# Mutating an antibody against a LysR family substrate-binding domain

The starting design is an antibody Fv modelled against a Streptomyces LysR family substrate-binding domain-containing protein, possibly just one domain of it. Its heavy chain lies mainly against target loops, while its light chain reaches across strands and neighbouring loops. All structures and binding effects here are computational predictions, with no experimental measurements behind them.

Target: MDVAYVRRPVQEDGLELRPLYREPRVAMLPDGHRLAGKQEVSLADLDGETWLHYADPRPGDLPIRTIEEKFECVAAGTAITLVPRSVAEQYSRPDISYVPVTDAEPDQVLLAWAAGRPSPLITAFVDAAQSLG

Starting design: VH: EVKLVESGPELKKPGETVKISCKASGFKLTNFKMNWVKQAPGKGLKWMGWIDGGTGETTYADDFKGRFAFSLETSASTAYLQINNLKNEDTATYFCARDMPFGHSFAYWGQGTTLTVSS VL: DIVMTQAPATLSVTPGDRVSLSCRASQSILETVYWYQQKSHESPRLLLKYADFLDSGIPSRFSGSGSGSDFTLTINSVEPEDVGMYYCQNHDYYSATFGGGTKLEIK

Folding the sequences together gives this model.
């Protein structure tokens, strides 16, 4: 197909990209974490935590595989991370807690298609998708 | 409390080398990228690149490929900017700046290191 | 590379004025625009993320807008402490570009 959903980071060479929508990020914590159960936190509240560090997702990485790796590391109690709110809403585990982060940069979802091939059909689809968003 | 403390002012001659330090406290350097930003006197901000605190991977803006090197001393929570073969146009204030998790904003900045290169 | 062009270069205002600072990208970009304030002899201070998302602790008189290639920082009612330089930045995973800056001063 000619159009795909992508999340940042993305290799932009050869692609046209259009912002579709944003969603907040939430903290993903082990269930026993000192901040588990708070209504919200700031990024400053998370300074000094051990963050899950395995480089930012590379362009082209599949979100589902990356999310599963994050779950395992956080559930083990060795690190914390941020995830899109939609991930928190879709994936529940008794050993993981989610807390909204008031000042985290949002996750941005984009539509992508091949550059240099204008198409009224693609443009109409993209415009319709943005209006729903 | 997150802090970035840079080394003090430098006065150098053309052809010399300088190494500017940025000591981090209040966070684990290995979890973040450290960015470097140049500001020549009376001029705007110019991004130089970053070093990944965890992997040591570097990225340099085009104008800063060659004579500029980023490095880390993770045991001392310190990032370094080295400038070789100094030129007069290297006269500037150099800032270190930490990114944010899953973002590209620079919310934490060092106080800046003033470098003067003159004959 | 993407060039970020800021206008005006200098903006002289009276306290209480509503002012707008322009930032234009050389091509369409994905709202990865950040705004910084730099007061004389200080480090820059982050104001806005992703074009319109206010950083924690920044007064609500600051706001951002824009998409594509045109972005705006608005100060709804300028206060004397707002004097300084304002920089926009396009920043993604691999690169960053600052605009040339707009100087805000009081008449």
């Amino acid at each position: 197909m000619d159009v795909a959903y992508v999340r940042r980071p993305v290799q932009e060479d050869g692609l046209e990209l259009r912002p579709l929508y944003r969603e907040p990020r939430v903290a993903m914590l082990p269930d026993g974490h000192r901040l588990a159960g708070k209504q919200e936190v700031s990024l400053a509240d998370l300074d000094g935590e051990t963050w899950l560090h395995y480089a930012d997702p590379r362009p082209g990485d599949l979100p589902i595989r990356t999310i599963e790796e994050k779950f395992e590391c956080v559930a083990a109690g060795t690190a914390i991370t941020l995830v899109p709110r939609s991930v928190a809403e879709q994936y529940s585990r008794p050993d993981i807690s989610y807390v909204p982060v008031t000042d985290a940069e949002p996750d941005q979802v984009l539509l992508a298609w091949a550059a240099g091939r204008p198409s009224p059909l693609i443009t109409a689809f993209v415009d319709a998708a943005q209006s729903l968003g | 409390e997150v802090k970035l403390v840079e080394s003090g002012p430098e006065l150098k001659k053309p052809g010399e080398t300088v190494k500017i330090s940025c000591k981090a406290s209040g966070f684990k350097l290995t979890n973040f990228k450290m960015n470097w930003v140049k500001q020549a006197p009376g001029k705007g901000l110019k991004w130089m690149g970053w070093i990944d605190g965890g992997t040591g991977e570097t990225t340099y803006a085009d104008d800063f490929k060659g004579r500029f090197a980023f490095s880390l001393e993770t045991s001392a929570s310190t990032a370094y900017l080295q400038i070789n073969n100094l030129k007069n146009e290297d006269t500037a204030t150099y800032f270190c700046a930490r990114d944010m998790p899953f973002g590209h904003s620079f919310a934490y900045w060092g106080q800046g290191t003033t470098l003067t290169v003159s004959s | 590379d993407i060039v970020m062009t800021q206008a005006p270069a200098t903006l002289s205002v009276t306290p209480g004025d509503r002012v707008s600072l322009s930032c234009r990208a050389s091509q369409s970009i994905l709202e990865t625009v950040y705004w910084y304030q730099q007061k004389s002899h200080e480090s820059p201070r982050l104001l806005l993320k992703y074009a319109d998302f206010l950083d924690s602790g920044i007064p609500s008189r600051f706001s951002g807008s824009g998409s594509g290639s045109d972005f705006t920082l608005t100060i709804n009612s300028v206060e004397p402490e707002d004097v300084g330089m304002y920089y926009c930045q396009n920043h993604d995973y691999y690169s960053a570009t600052f605009g040339g800056g707009t100087k805000l001063e009081i008449k």

Numbering is sequential along each chain. Heavy-chain CDR-H3 touches target Leu43, Trp51 and Leu82, and both chains hydrogen-bond to target Glu105. Each design is built from the running best, initially this one, and compared with it.

## Heavy-chain phenylalanine 27 to methionine, proline 101 to leucine and glycine 103 to arginine

Computed binding goes down sharply, and the model cannot place the antibody reliably. Phe27 in CDR-H1 only grazed the target, while Pro101 rested against target Trp51. Replacing both a proline and a glycine may reshape CDR-H3, but no single mutation can be blamed.

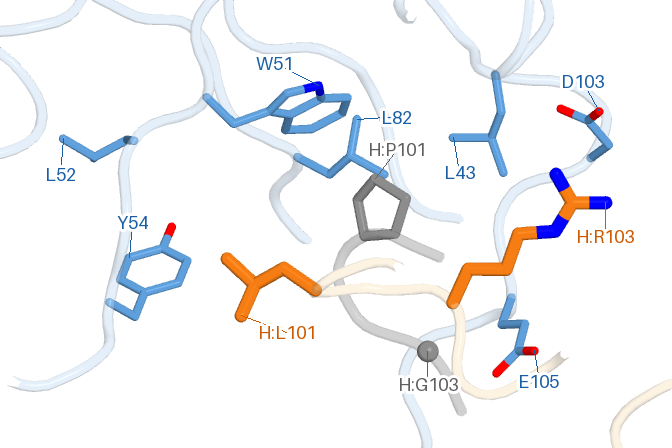
Heavy-chain proline 101 to leucine and glycine 103 to arginine near target Trp51 and Glu105, with old side chains gray, new ones orange and target residues blue. Only one of the repeated predictions is pictured each time, with dashes for its possible hydrogen bonds; a bond that most other predictions lack is treated as absent in the text.

## Heavy-chain asparagine 31 to leucine; light-chain lysine 49 to tryptophan

This design ranks far worse, with an uncertain placement. Asn31 in CDR-H1 touched target Trp51, and framework Lys49 hydrogen-bonded to the backbone of target Asp103, beside Glu105. A bulky, neutral ring may suit that acidic patch poorly.

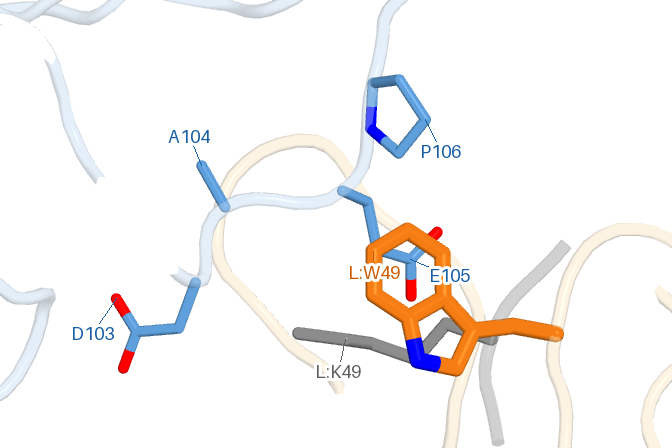
Light-chain lysine 49 to tryptophan beside target Asp103 and Glu105.

## Heavy-chain glycine 103 to proline; light-chain tyrosine 93 to phenylalanine

The pair is predicted to bind worse, and no reliable pose emerges. Gly103 only brushed target Glu105, and Tyr93 in CDR-L3 had no consistent partner. Contacts explain little here, though proline could restrict the CDR-H3 backbone.

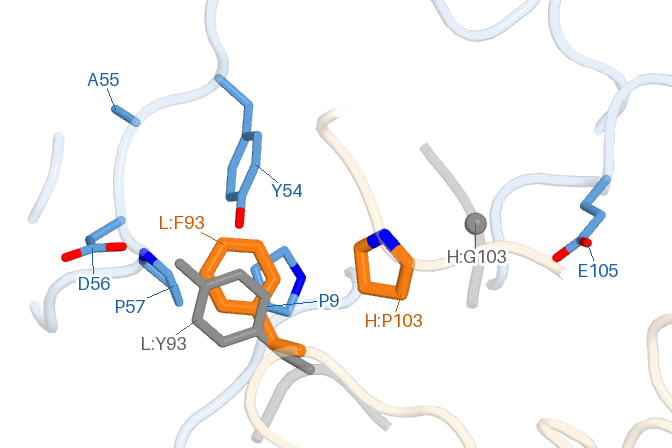
Heavy-chain glycine 103 to proline and light-chain tyrosine 93 to phenylalanine, with target Tyr54, Asp56 and Glu105.

## Heavy-chain arginine 98 to asparagine; light-chain tyrosine 34 to tryptophan

Computed binding goes down, and the pose is unresolved. Arg98 in CDR-H3 formed a salt bridge with target Asp47, and Tyr34 in CDR-L1 hydrogen-bonded to target Glu105. Losing either the charge or the hydroxyl could matter.

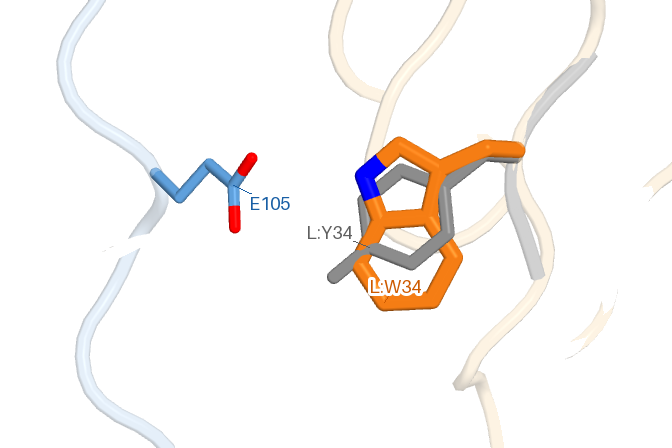
Light-chain tyrosine 34 to tryptophan beside target Glu105.

## Heavy-chain asparagine 31 to arginine and glycine 103 to glutamine; light-chain glutamate 31 to threonine

This combination ranks worse and cannot be positioned with confidence. Glu31 in CDR-L1 paired with target Arg22 and hydrogen-bonded to Gln108. Threonine lacks its charge and reach, although the larger heavy-chain side chains may also contribute.

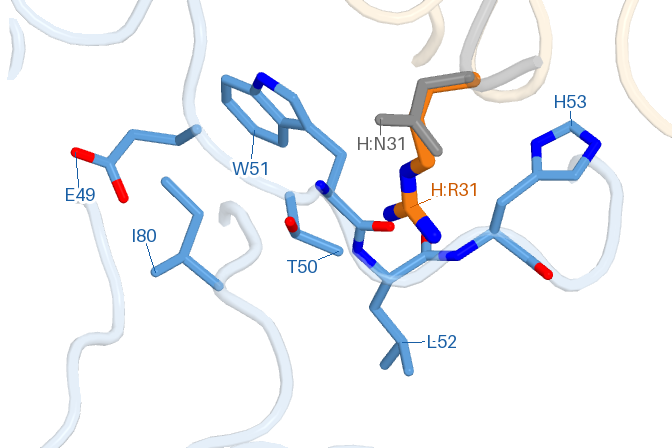
Heavy-chain asparagine 31 to arginine, laid onto the earlier design's pose near target Glu49 and Trp51.

## Heavy-chain serine 105 to lysine; light-chain tyrosine 93 to phenylalanine

Computed binding stays about the same. In CDR-H3, Ser105's hydrogen bonds to target Glu105 disappear, as does neighbouring His104's, and lysine forms no salt bridge in return. Phe93 meets target Arg58, perhaps compensating. The starting design remains the running best.

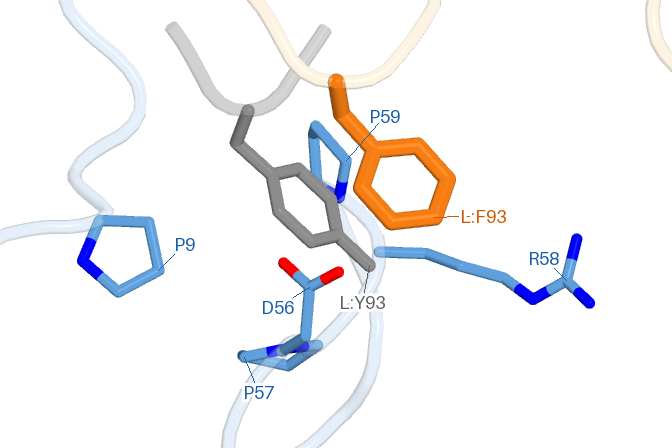
Light-chain tyrosine 93 to phenylalanine near target Arg58 and Pro59.

## Heavy-chain asparagine 31 to aspartate and alanine 107 to histidine

The design ranks better and becomes the running best. Asp31 keeps the contact with target Trp51 and adds a hydrogen bond to its backbone, plausibly because a carboxylate is a good acceptor. Position 107 in CDR-H3 has no lasting contact before or after, though an indirect contribution is possible. The gain comes despite heavy-chain Arg98 losing its salt bridge.

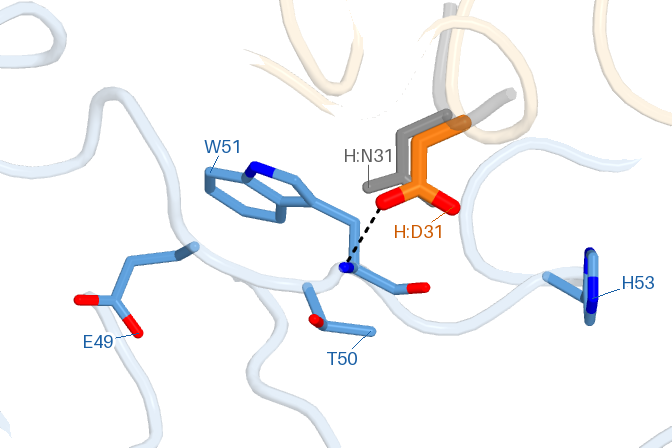
Heavy-chain asparagine 31 to aspartate beside target Thr50 and Trp51.

## Heavy-chain aspartate 31 to valine; light-chain tyrosine 94 to threonine

This one is predicted to bind worse. Valine still touches target Trp51, but its nonpolar side chain cannot make the hydrogen bond. In CDR-L3, the shorter Thr94 also gives up faint contacts with target Gln11 and Pro59.

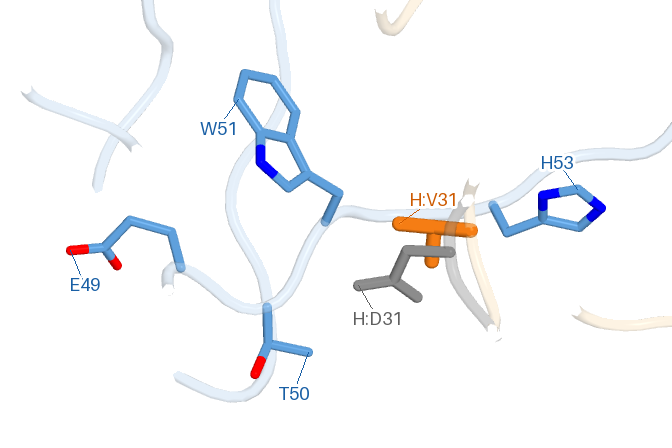
Heavy-chain aspartate 31 to valine beside target Thr50 and Trp51.

## Heavy-chain aspartate 31 to asparagine; light-chain phenylalanine 53 to glutamate and alanine 96 to serine

Computed binding goes down. Asn31 hydrogen-bonds to the backbone of target Glu49 instead of Trp51. In CDR-L2, Glu53 trades the ring's contacts with target Thr102, Asp103 and Ala104 for Pro106 and a salt bridge to Arg22, apparently too little to compensate. Position 96 stays uninvolved.

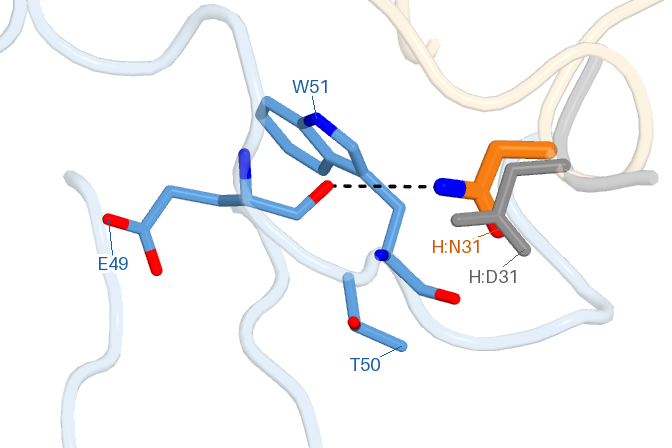
Heavy-chain aspartate 31 to asparagine near target Glu49 and Trp51.

## Heavy-chain phenylalanine 102 to glutamine; light-chain threonine 32 to asparagine and histidine 91 to glutamine

The result ranks worse. Phe102 in CDR-H3 nestled among target Arg25, Trp51, Ala55 and Leu82, and glutamine exchanges that packing for hydrogen bonds to Arg25 and Thr81. In CDR-L1, Asn32 loosens the contact with target Arg8, while position 91 has no regular partner. Lost packing on either chain could be responsible.

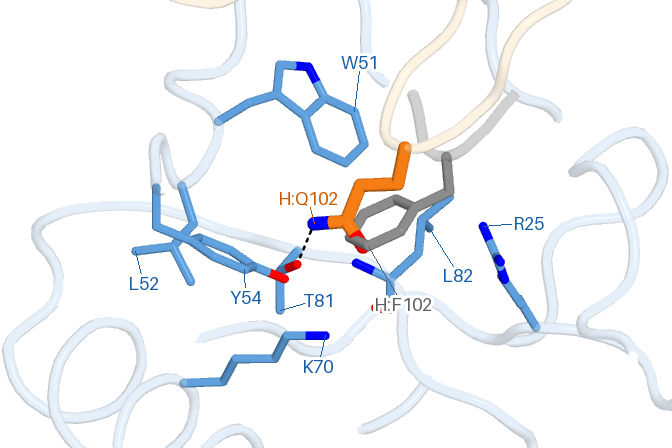
Heavy-chain phenylalanine 102 to glutamine among target Arg25, Trp51, Thr81 and Leu82.

## Heavy-chain phenylalanine 32 to tyrosine and methionine 100 to serine; light-chain tyrosine 50 to phenylalanine

Computed binding goes up, and all three mutations join the running best. Tyr32 in CDR-H1 adds a hydrogen bond to target Trp51. Ser100 swaps methionine's contact with Leu43, on a target helix, for a hydrogen bond to Glu105, and heavy-chain Arg98 regains its salt bridge. Phe50 in CDR-L2 loses hydrogen bonding but still covers target Arg22, Pro106 and Gln108. The new polar contacts may outweigh the losses.

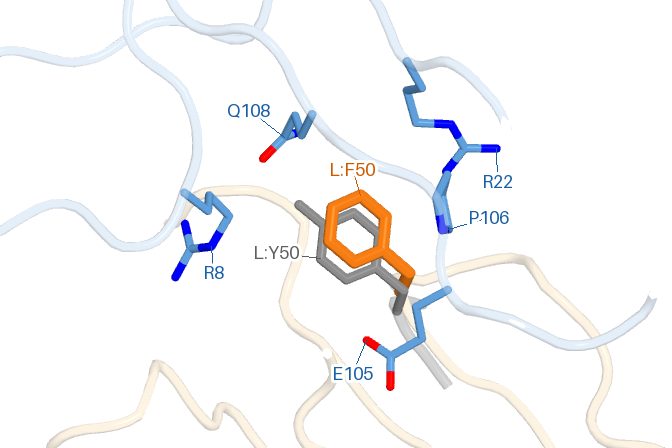
Light-chain tyrosine 50 to phenylalanine against target Arg22, Pro106 and Gln108.

## Heavy-chain tyrosine 32 to glutamine; light-chain phenylalanine 53 to methionine

This design is predicted to bind better and takes over as the running best. Gln32 only skims target Trp51 and Tyr54, while Met53 shifts the contact from target Asp103 to nonpolar Pro106. Heavy-chain Gly26 and Phe102 gain backbone-to-backbone hydrogen bonds with target Gly48 and Tyr54, respectively. Removing the rings may let the loops settle differently.

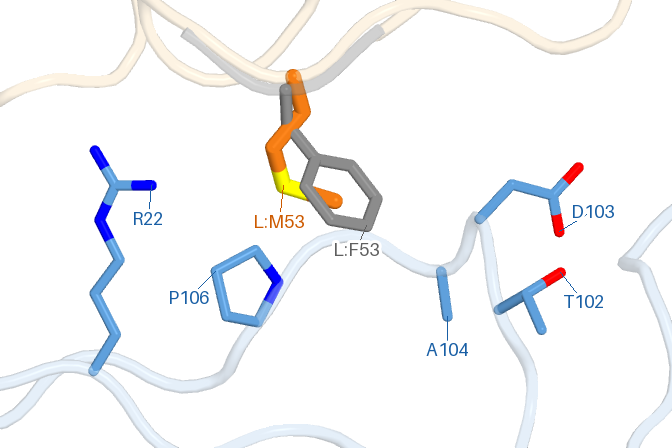
Light-chain phenylalanine 53 to methionine near target Asp103 and Pro106.

## Heavy-chain arginine 98 to glutamate and serine 100 to asparagine

Here the design ranks far worse. The salt bridge to target Asp47 is gone, and Asn100 touches target Leu43 instead of hydrogen-bonding to Glu105. Heavy-chain Asp99 also ends up close to Glu105, so charge repulsion probably adds to the cost.

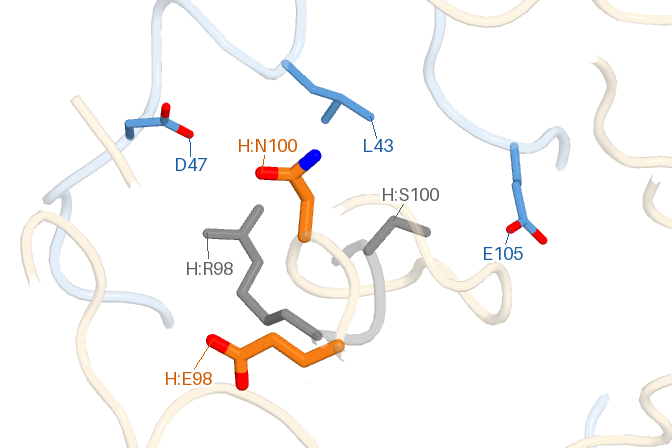
Heavy-chain arginine 98 to glutamate and serine 100 to asparagine, with target Leu43, Asp47 and Glu105.

## Heavy-chain glutamine 32 to phenylalanine and phenylalanine 102 to glycine; light-chain tyrosine 93 to aspartate

Computed binding is essentially unchanged, so the running best stands. Gly102 gives up extensive packing, leaving a backbone hydrogen bond to target Arg25, and heavy-chain Arg98 loses its salt bridge. Phe32 leans on target Trp51, while Asp93 leaves target Arg58 and Pro59 to pair with Arg8. These gains may offset the losses.

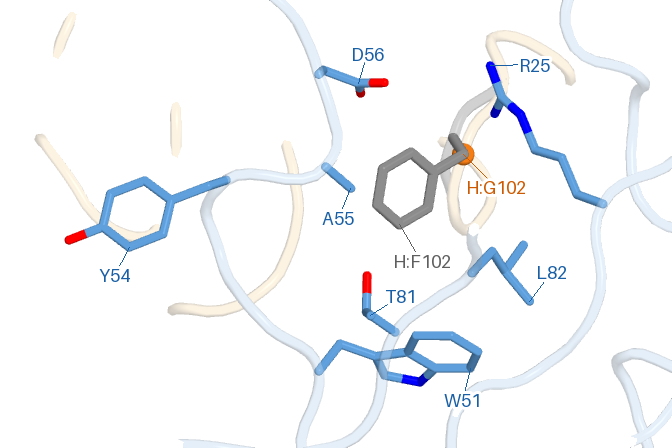
Heavy-chain phenylalanine 102 to glycine near target Arg25, Tyr54 and Leu82.

## Heavy-chain aspartate 31 to asparagine; light-chain leucine 30 to phenylalanine and phenylalanine 50 to tyrosine

The design is predicted to bind worse. Asn31 again bonds to target Glu49 instead of Trp51. Phe30 in CDR-L1 keeps target Leu17, Pro19 and Leu110 but trades Arg8 for Arg18, and Tyr50 hydrogen-bonds to target Gln108. Heavy-chain Gly26 and Phe102 lose their backbone bonds, which may explain the decline.

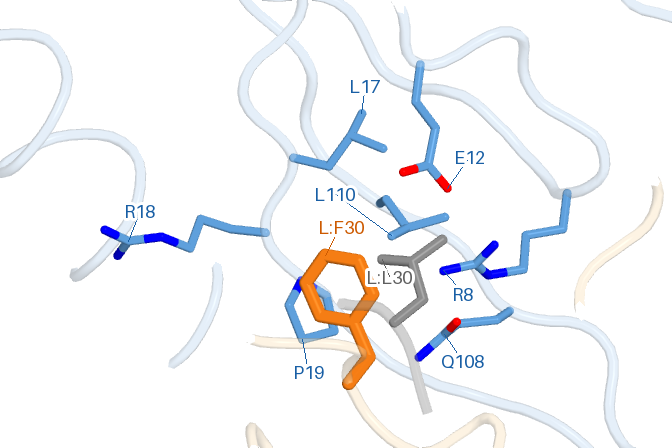
Light-chain leucine 30 to phenylalanine among target Leu17, Pro19 and Leu110.

## What the target wants from a binder

The overall best carries heavy-chain Asp31, Gln32, Ser100 and His107 with light-chain Phe50 and Met53. It ranks far better than the start, and its interface is confidently predicted.

Final design: VH: EVKLVESGPELKKPGETVKISCKASGFKLTDQKMNWVKQAPGKGLKWMGWIDGGTGETTYADDFKGRFAFSLETSASTAYLQINNLKNEDTATYFCARDSPFGHSFHYWGQGTTLTVSS VL: DIVMTQAPATLSVTPGDRVSLSCRASQSILETVYWYQQKSHESPRLLLKFADMLDSGIPSRFSGSGSGSDFTLTINSVEPEDVGMYYCQNHDYYSATFGGGTKLEIK

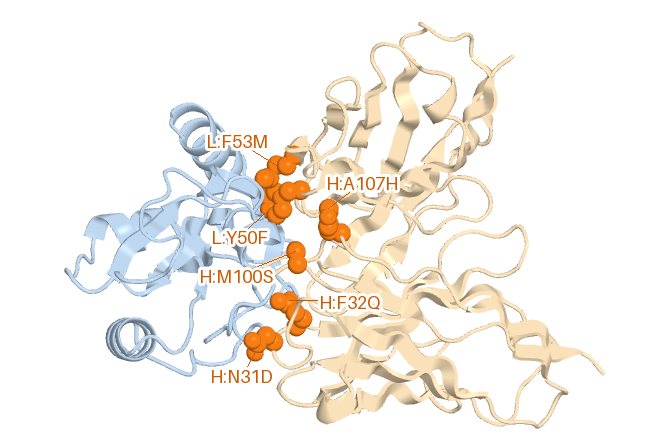
The final complex, with the target pale blue, the binder pale orange and side chains that differ from the start as orange spheres.

Because mutations came in groups, individual preferences remain inferences. On the heavy chain, the predictions favor aspartate at 31 for the backbone of target Trp51, a positive Arg98 opposite target Asp47, and small hydroxyl side chains near target Glu105, especially Ser100. Phe102 packs broadly around target Arg25 and Leu82, though one design holds level without it.

On the light chain, they favor keeping Tyr34 and Lys49 around target Glu105, and acidic Glu31 and Asp52 facing target Arg22. Nonpolar side chains suit the remaining patches: Leu30 at target Leu17, Pro19 and Leu110, and Phe50 and Met53 at target Pro106.

The predictions argue against replacing heavy-chain Gly103 or Asp31, putting tryptophan beside target Glu105, or reversing the charge that faces target Asp47.